User: The target is an unannotated bacterial protein, possibly just one domain of it: MIIAFFAQRTRLRTEWPDLTAAAHPDGAIWVAWPKHSGAERGDITEDVLRADLLKTGWVDNKLIAIDETWNALRFAQRKDQRHPRKR

The starting binder is a nanobody: QVQLVESGGGLVQAGGSLRLSCAASGRISSDYFMAWFRQAPGKEREFVAAVGAGSFTIYADSVKGRFTISRDNAKNTVFLQMNSLKPEDTAVYYCAAGRYLTIDGPLGGNSYWGQGTQVTVSS

Structure prediction before any mutation:
Amino acid sequence: MIIAFFAQRTRLRTEWPDLTAAAHPDGAIWVAWPKHSGAERGDITEDVLRADLLKTGWVDNKLIAIDETWNALRFAQRKDQRHPRKR
Amino acid sequence: QVQLVESGGGLVQAGGSLRLSCAASGRISSDYFMAWFRQAPGKEREFVAAVGAGSFTIYADSVKGRFTISRDNAKNTVFLQMNSLKPEDTAVYYCAAGRYLTIDGPLGGNSYWGQGTQVTVSS
């Protein structure tokens, strides 16, 4: 299981390949981002996460609030794409 | 380049307490994890505790309820309060920082490591 915090969409897009490469094929990646209503607000929303990450073969399956400032969304690799070896 | 320096180690009797500190020489972004690992003689380095952004903390099962990790972002410092120490807690304790946490695995994303501080718990 991998856990990472992101406030900026560009950093998420840049680092996501590294997270997926480090993840176990059966494992999960939790992506945490700031809640929209706070001073920590960046440009990541729940919809942004889905728009950017679903097309990579990872699907969300659980949403939680870590605290008053941060949300997290759990991603797991689709079973038929668990071993796509990037080349 | 960031250096991590541990302090607060030493010799303590079983049942006692120690507080470890780890100071960074430069700014560590608040979205980095800071963590403690330990290595006893003849054993592999093992995860102890980590703190992320917000109120996120995670502990190894062997230290839950006895150890508390906390972080002072203004001072780039992480602490490990160790209570109810046992002889099996004897190890070199390493401070580390990284962009993401793999549970029961290493920190990732260009991680930084300290030199370690010795903790010895006598029976």

Where do they meet?

Model: The binder's three CDR loops cover a largely hydrophobic patch of target strands, including Ile3, Phe5, Ile66 and Trp70, and reach helices bearing Arg11, Glu15 and Leu19. Numbering is sequential along each chain, not by an antibody scheme. Structures and outcomes alike are computed, not measured.

User: Would a mutant with arginine in place of Gly54 and asparagine in place of Leu101 be a stronger or a weaker candidate for binding?

Model: Much weaker, the prediction suggests. Gly54 in CDR2 only grazes target Asp67 and Trp70, while Leu101 in CDR3 pairs its backbone with that of target Ile3. The mutant cannot be placed reliably. Arginine may crowd the site, or asparagine may disturb the pairing, but their effects cannot be separated.

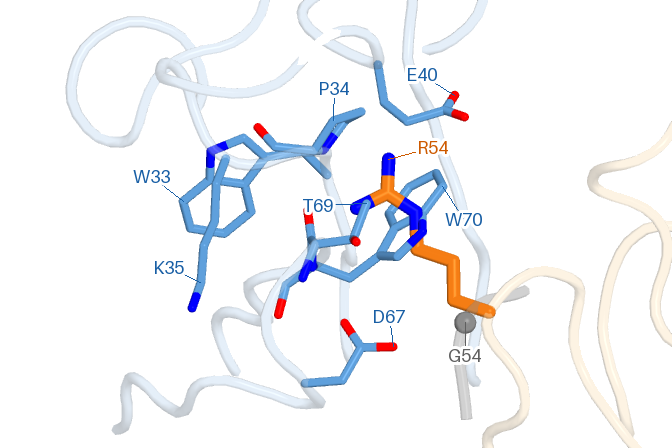
Arginine in place of Gly54, laid onto the earlier pose, with the old residue gray, the new orange and target residues, including Asp67 and Trp70, blue. In every panel, a dashed line is a polar contact in that particular model; the discussion ignores those that don't recur across predictions.

User: Is tryptophan in place of Phe56 better, worse or the same as the running best?

Model: Far worse, as predicted here. Both rings at this CDR2 position lie against target Ile3, Phe5 and Ile66, so the contacts do not explain the drop. The larger indole may fit the space poorly.

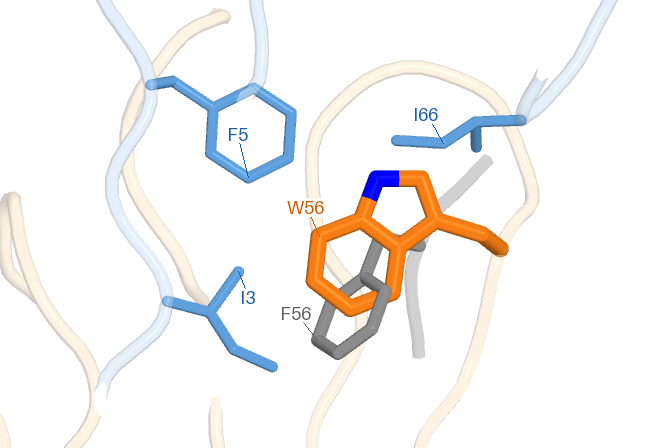
Tryptophan in place of Phe56, beside target Ile3, Phe5 and Ile66.

User: Summarise the binding consequence of tyrosine in place of Leu101.

Model: Reduced predicted binding. Tyrosine keeps the backbone hydrogen bond to target Ile3 and adds packing against that residue. The cause of the loss is unclear, but an added contact evidently need not improve a design.

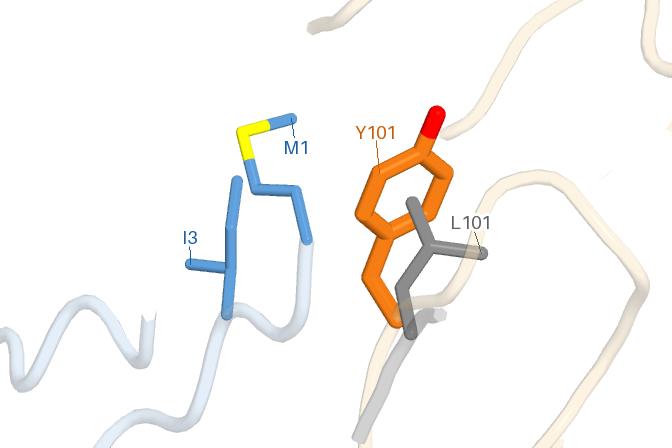
Tyrosine in place of Leu101, with target Met1 and Ile3.

User: Does valine in place of Ser55 leave affinity intact?

Model: No, predicted affinity drops. Ser55 in CDR2 makes a backbone hydrogen bond to target Asp67, which valine hardly reaches. Binder Ile103 also loses its backbone bond to target Met1. A branched, nonpolar side chain may sit badly beside the carboxylate and displace the loop.

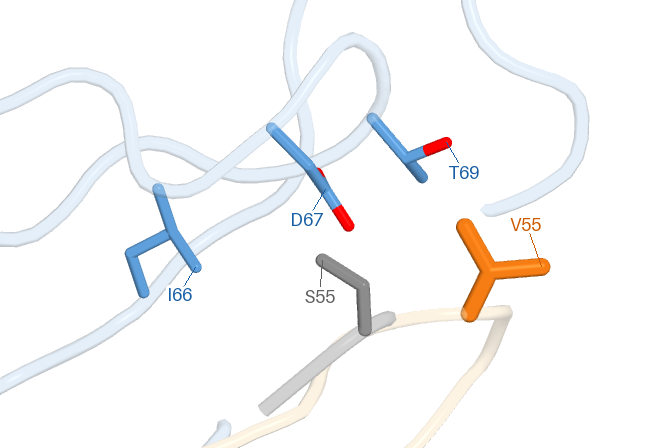
Valine in place of Ser55, near target Ile66, Asp67 and Thr69.

User: Is proline in place of Leu101 an upgrade or a downgrade?

Model: A large predicted downgrade, with no dependable binding pose. Proline lacks an amide hydrogen and restricts the backbone, so it probably disrupts the pairing that leucine makes with target Ile3.

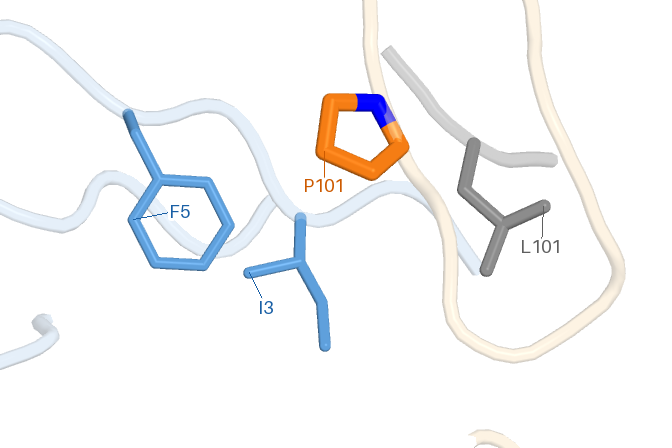
Proline in place of Leu101, with target Ile3 and Phe5.

User: Would asparagine in place of Phe33 make a stronger or a weaker candidate?

Model: A far weaker one, by prediction. Phe33 in CDR1 rests on target Ile3 and Phe5, and the mutant finds no convincing position on the target. A small polar amide is probably a poor cover for those hydrophobic side chains.

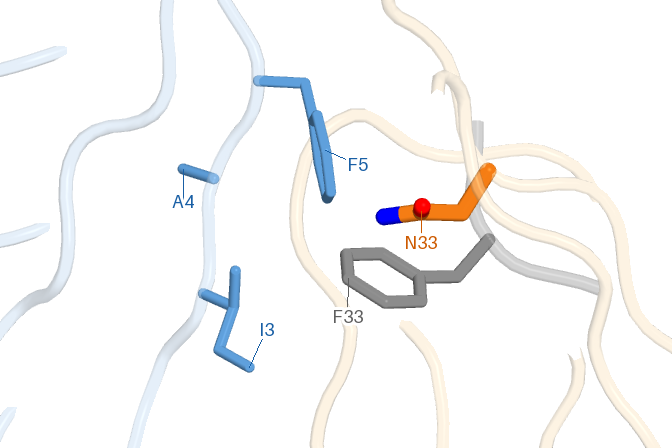
Asparagine in place of Phe33, with target Ile3, Ala4 and Phe5.

User: Is glutamine in place of Phe56 better, worse or the same?

Model: Worse for predicted binding. The pose shifts, and glutamine meets target Pro34 and Trp70 instead of Ile3, Phe5 and Ile66. Binder Ile58 picks up target Phe5, but binder Phe33 loses target Ile3, and binder Ala53 loses target Phe5 and Trp70. The phenyl ring seems to hold CDR2 over the hydrophobic patch.

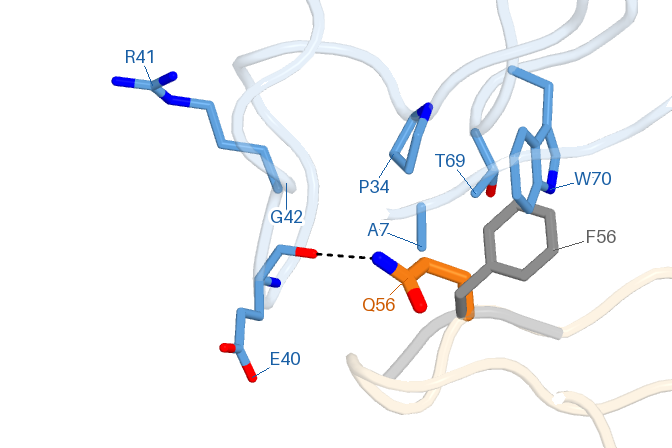
Glutamine in place of Phe56, near target Pro34 and Trp70, with the old binder laid onto the new pose.

User: What is the consequence of leucine in place of Arg99?

Model: Sharply reduced binding is expected. Arg99 in CDR3 forms a salt bridge with target Glu15 and a hydrogen bond to the backbone of target Phe5. Leucine touches target Arg11 and Glu15 but makes neither bond. That loss apparently outweighs any relief from removing a positive charge near target Arg11.

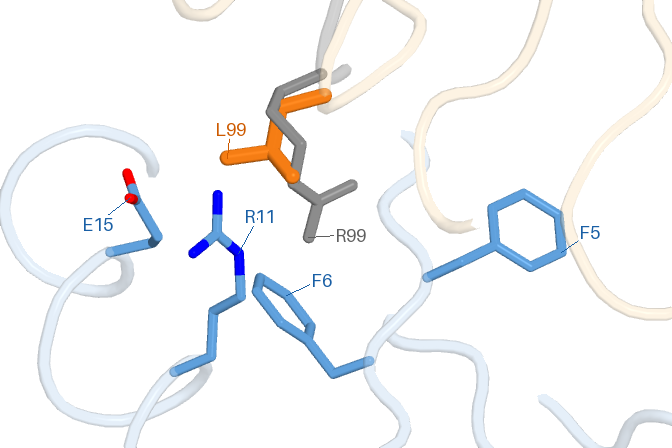
Leucine in place of Arg99, with target Phe5, Arg11 and Glu15.

User: Does methionine in place of Tyr100 preserve affinity?

Model: No, predicted affinity falls steeply. Tyr100 in CDR3 spans target Ile2 and Ala4 on a strand and Leu19 and Ala22 on the helical side. With methionine, the binder's placement is uncertain. A slim, flexible chain probably cannot replace the broad ring.

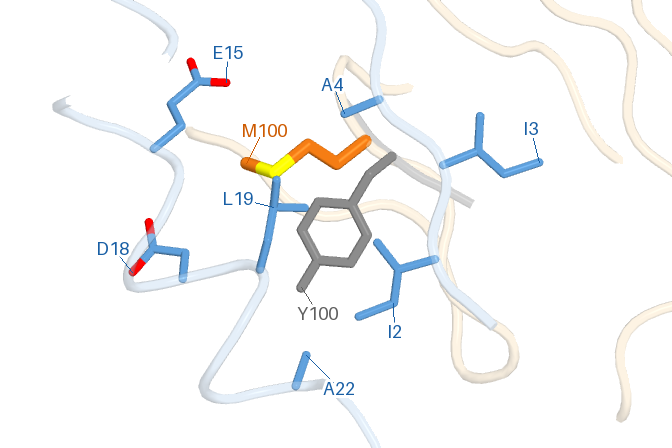
Methionine in place of Tyr100, among target Ile2, Ala4, Leu19 and Ala22.

User: Is threonine in place of Asp31, together with leucine in place of Ile58, an upgrade or a downgrade?

Model: A predicted upgrade, and this mutant succeeds the starting design as the running best. Position 31 in CDR1 trades a salt bridge with target Arg11 for packing against target Phe5, and binder Arg99 gains packing against target Phe6 and Glu15. Position 58 in CDR2 has no consistent target contact either way. Threonine's methyl group may suit the hydrophobic patch, but neither replacement is tested alone, and both carry forward.

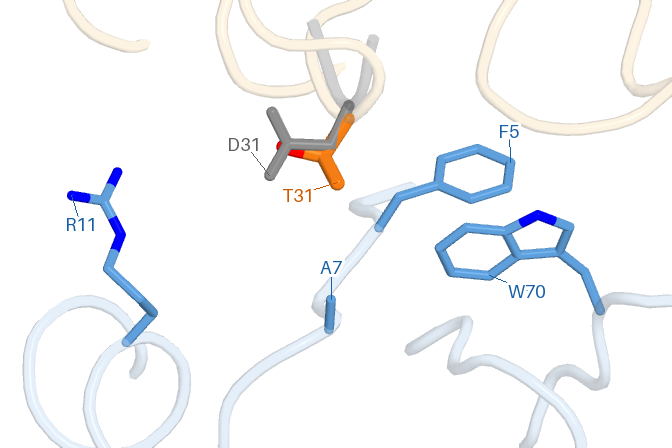
Threonine in place of Asp31, with target Phe5, Ala7, Arg11 and Trp70.

User: Would isoleucine in place of Phe33 be stronger or weaker?

Model: Stronger, by prediction, and it joins the running best. Isoleucine keeps the contacts with target Ile3 and Phe5. Binder Ser55 gains a hydrogen bond to the backbone of target Ile66, although binder Arg99 loses touch with target Phe6. A more compact hydrophobic side chain may let CDR2 settle closer.

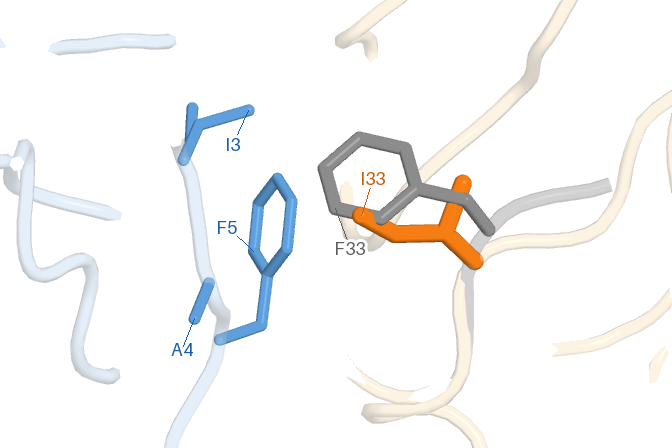
Isoleucine in place of Phe33, beside target Ile3, Ala4 and Phe5.

User: Is isoleucine in place of Tyr100 better, worse or the same as that new running best?

Model: Predicted to be far worse. Tyrosine here contacts target Ile2, Leu19 and Ala22, whereas isoleucine reaches only Leu19. Binder Leu101 gains packing against target Ile3, but binder Ser55, Arg99 and Ile103 lose their hydrogen bonds to the target backbone. As with methionine, hydrophobicity without the ring's shape seems insufficient.

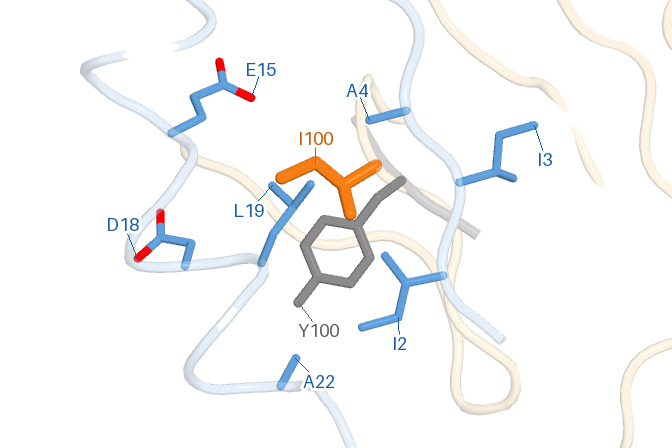
Isoleucine in place of Tyr100, with target Ile2, Leu19 and Ala22.

User: Summarise the effect of tryptophan in place of Ile33 plus isoleucine in place of Phe56.

Model: Greatly reduced predicted binding. Tryptophan still covers target Ile3 and Phe5 and adds a hydrogen bond to the Ile3 backbone, while binder Arg99 regains target Phe6. However, position 56 moves from target Ile3 and Phe5 to Phe5 and Ile66, and binder Ser55 loses hydrogen bonds to target Ile66 and Asp67, along with its packing on Asp67. Redistributing bulk may unseat CDR2, though neither replacement can be blamed alone.

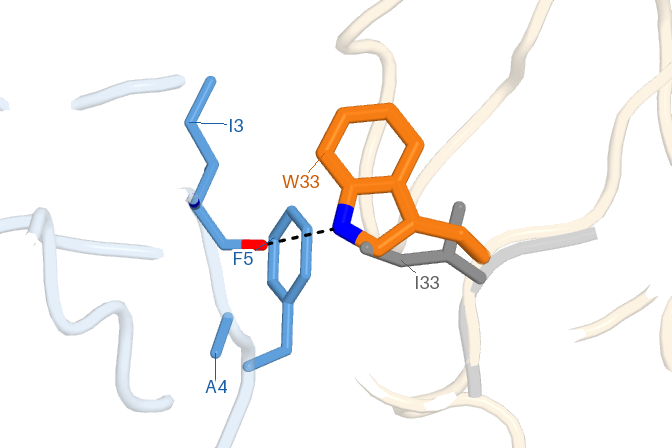
Tryptophan in place of Ile33, with target Ile3, Ala4 and Phe5.

User: Does tyrosine in place of Ser30 leave affinity intact?

Model: Yes, predicted affinity is about the same. This CDR1 position gives up a hydrogen bond to target Glu40 and instead leans on target Trp70, apparently an even exchange. The running best keeps serine.

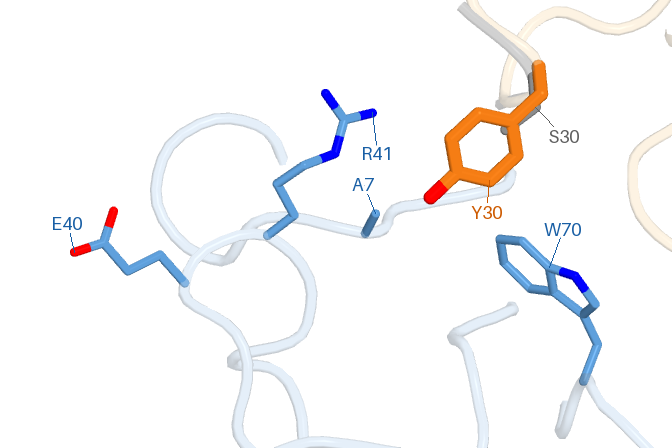
Tyrosine in place of Ser30, near target Glu40 and Trp70.

User: Is alanine in place of Ser55, with leucine in place of Arg99, an upgrade or a downgrade?

Model: A predicted downgrade. Alanine retains the backbone bond and packing with target Asp67 but loses serine's other hydrogen bonds, to target Ile66 and Asp67. Leucine touches target Glu15 without the salt bridge or the bond to target Phe5. Binder Thr31 gains contact with target Trp70. The lost polar bonds plausibly explain the decline. It is milder than with leucine alone, but the background differs, so alanine cannot be called a rescue.

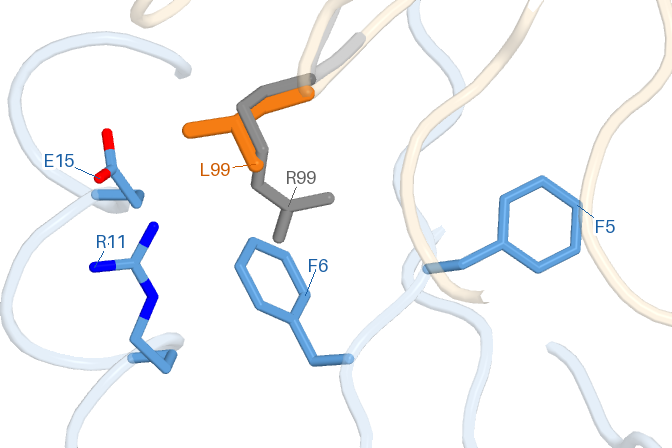
Leucine in place of Arg99, beside target Phe5, Phe6, Arg11 and Glu15.

User: Would alanine in place of Ile33 give a stronger or a weaker candidate?

Model: A much weaker one is predicted. Isoleucine's packing against target Ile3 and Phe5 disappears, as does binder Ser55's bond to target Ile66. A lone methyl group appears too short to reach the patch.

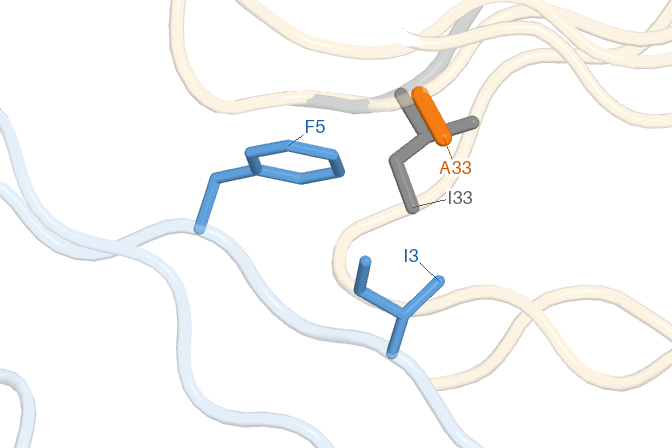
Alanine in place of Ile33, with target Ile3 and Phe5.

User: Is lysine in place of Ser30, with tyrosine in place of Thr31, better, worse or the same?

Model: Worse, as modelled. Lysine turns the hydrogen bond with target Glu40 into a salt bridge with packing. Threonine here touches target Phe5 and Phe6, whereas tyrosine covers target Phe5, Ala7 and Trp70. Binder Arg99 gains target Phe6, but binder Ser55 loses its bond to target Ile66. That loss may matter, though the contacts give no clear explanation and neither replacement is isolated.

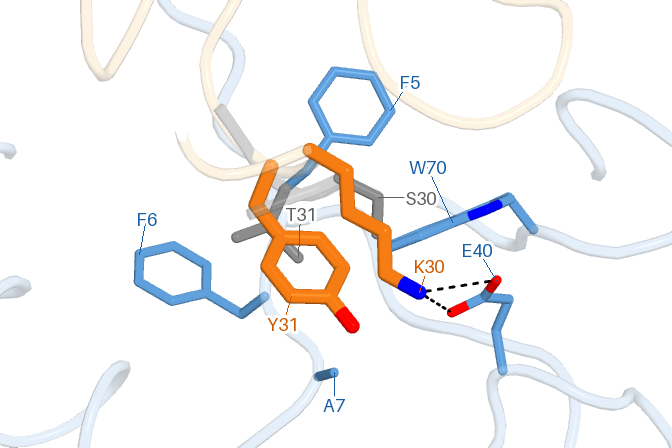
Lysine in place of Ser30 and tyrosine in place of Thr31, with target Phe5, Ala7, Glu40 and Trp70.

User: Summarise the binding consequence of valine in place of Thr102.

Model: Enhanced predicted binding, so valine enters the running best. Both side chains at this CDR3 position sit against target Ile2. Valine has a methyl where threonine has a hydroxyl, which may better suit that nonpolar neighbour, although no new contact appears.

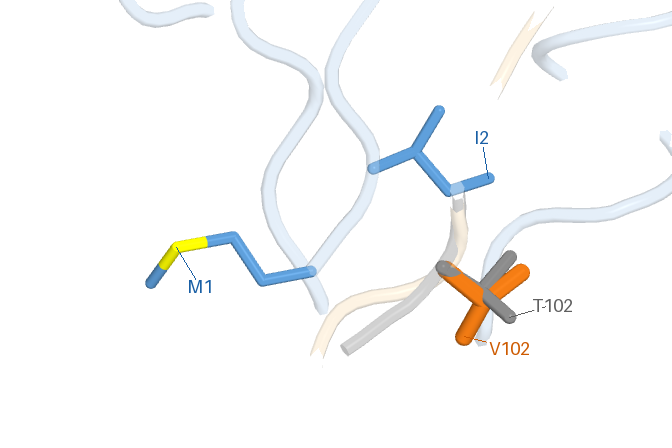
Valine in place of Thr102, beside target Met1 and Ile2.

User: Which design is best overall?

Model: The one carrying Thr31, Ile33, Leu58 and Val102, which is predicted to bind far better than the start: QVQLVESGGGLVQAGGSLRLSCAASGRISSTYIMAWFRQAPGKEREFVAAVGAGSFTLYADSVKGRFTISRDNAKNTVFLQMNSLKPEDTAVYYCAAGRYLVIDGPLGGNSYWGQGTQVTVSS

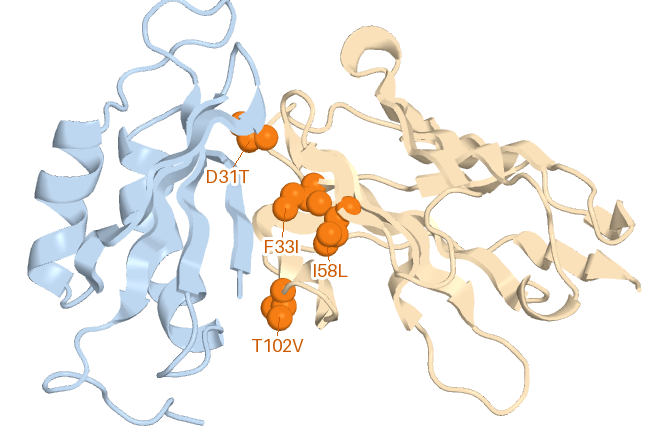
The whole final complex, with the target pale blue, the binder pale orange and the side chains that differ from the start as orange spheres.

User: What does this target want from a binder?

Model: The predictions favor well-sized hydrophobic side chains over target Ile3 and Phe5. At binder position 33, isoleucine beats phenylalanine, while alanine and asparagine do badly. At 56, phenylalanine beats both tryptophan and glutamine.

In CDR3, they favor Leu101 and Ile103 pairing with the backbone of target Ile3 and Met1, nonpolar Val102 against target Ile2, and the Tyr100 ring spanning target Ile2, Leu19 and Ala22. Polar anchors flank this core: binder Arg99 bonds to target Glu15 and the Phe5 backbone, and the small binder Ser55 bonds to target Ile66 and Asp67. Binder position 30 tolerates tyrosine, and Thr31 and Leu58 are supported only as a pair.

The predictions argue against putting proline in the paired backbone, swapping the Tyr100 ring for an aliphatic chain, making the polar anchors nonpolar, or adding bulk merely to gain contacts.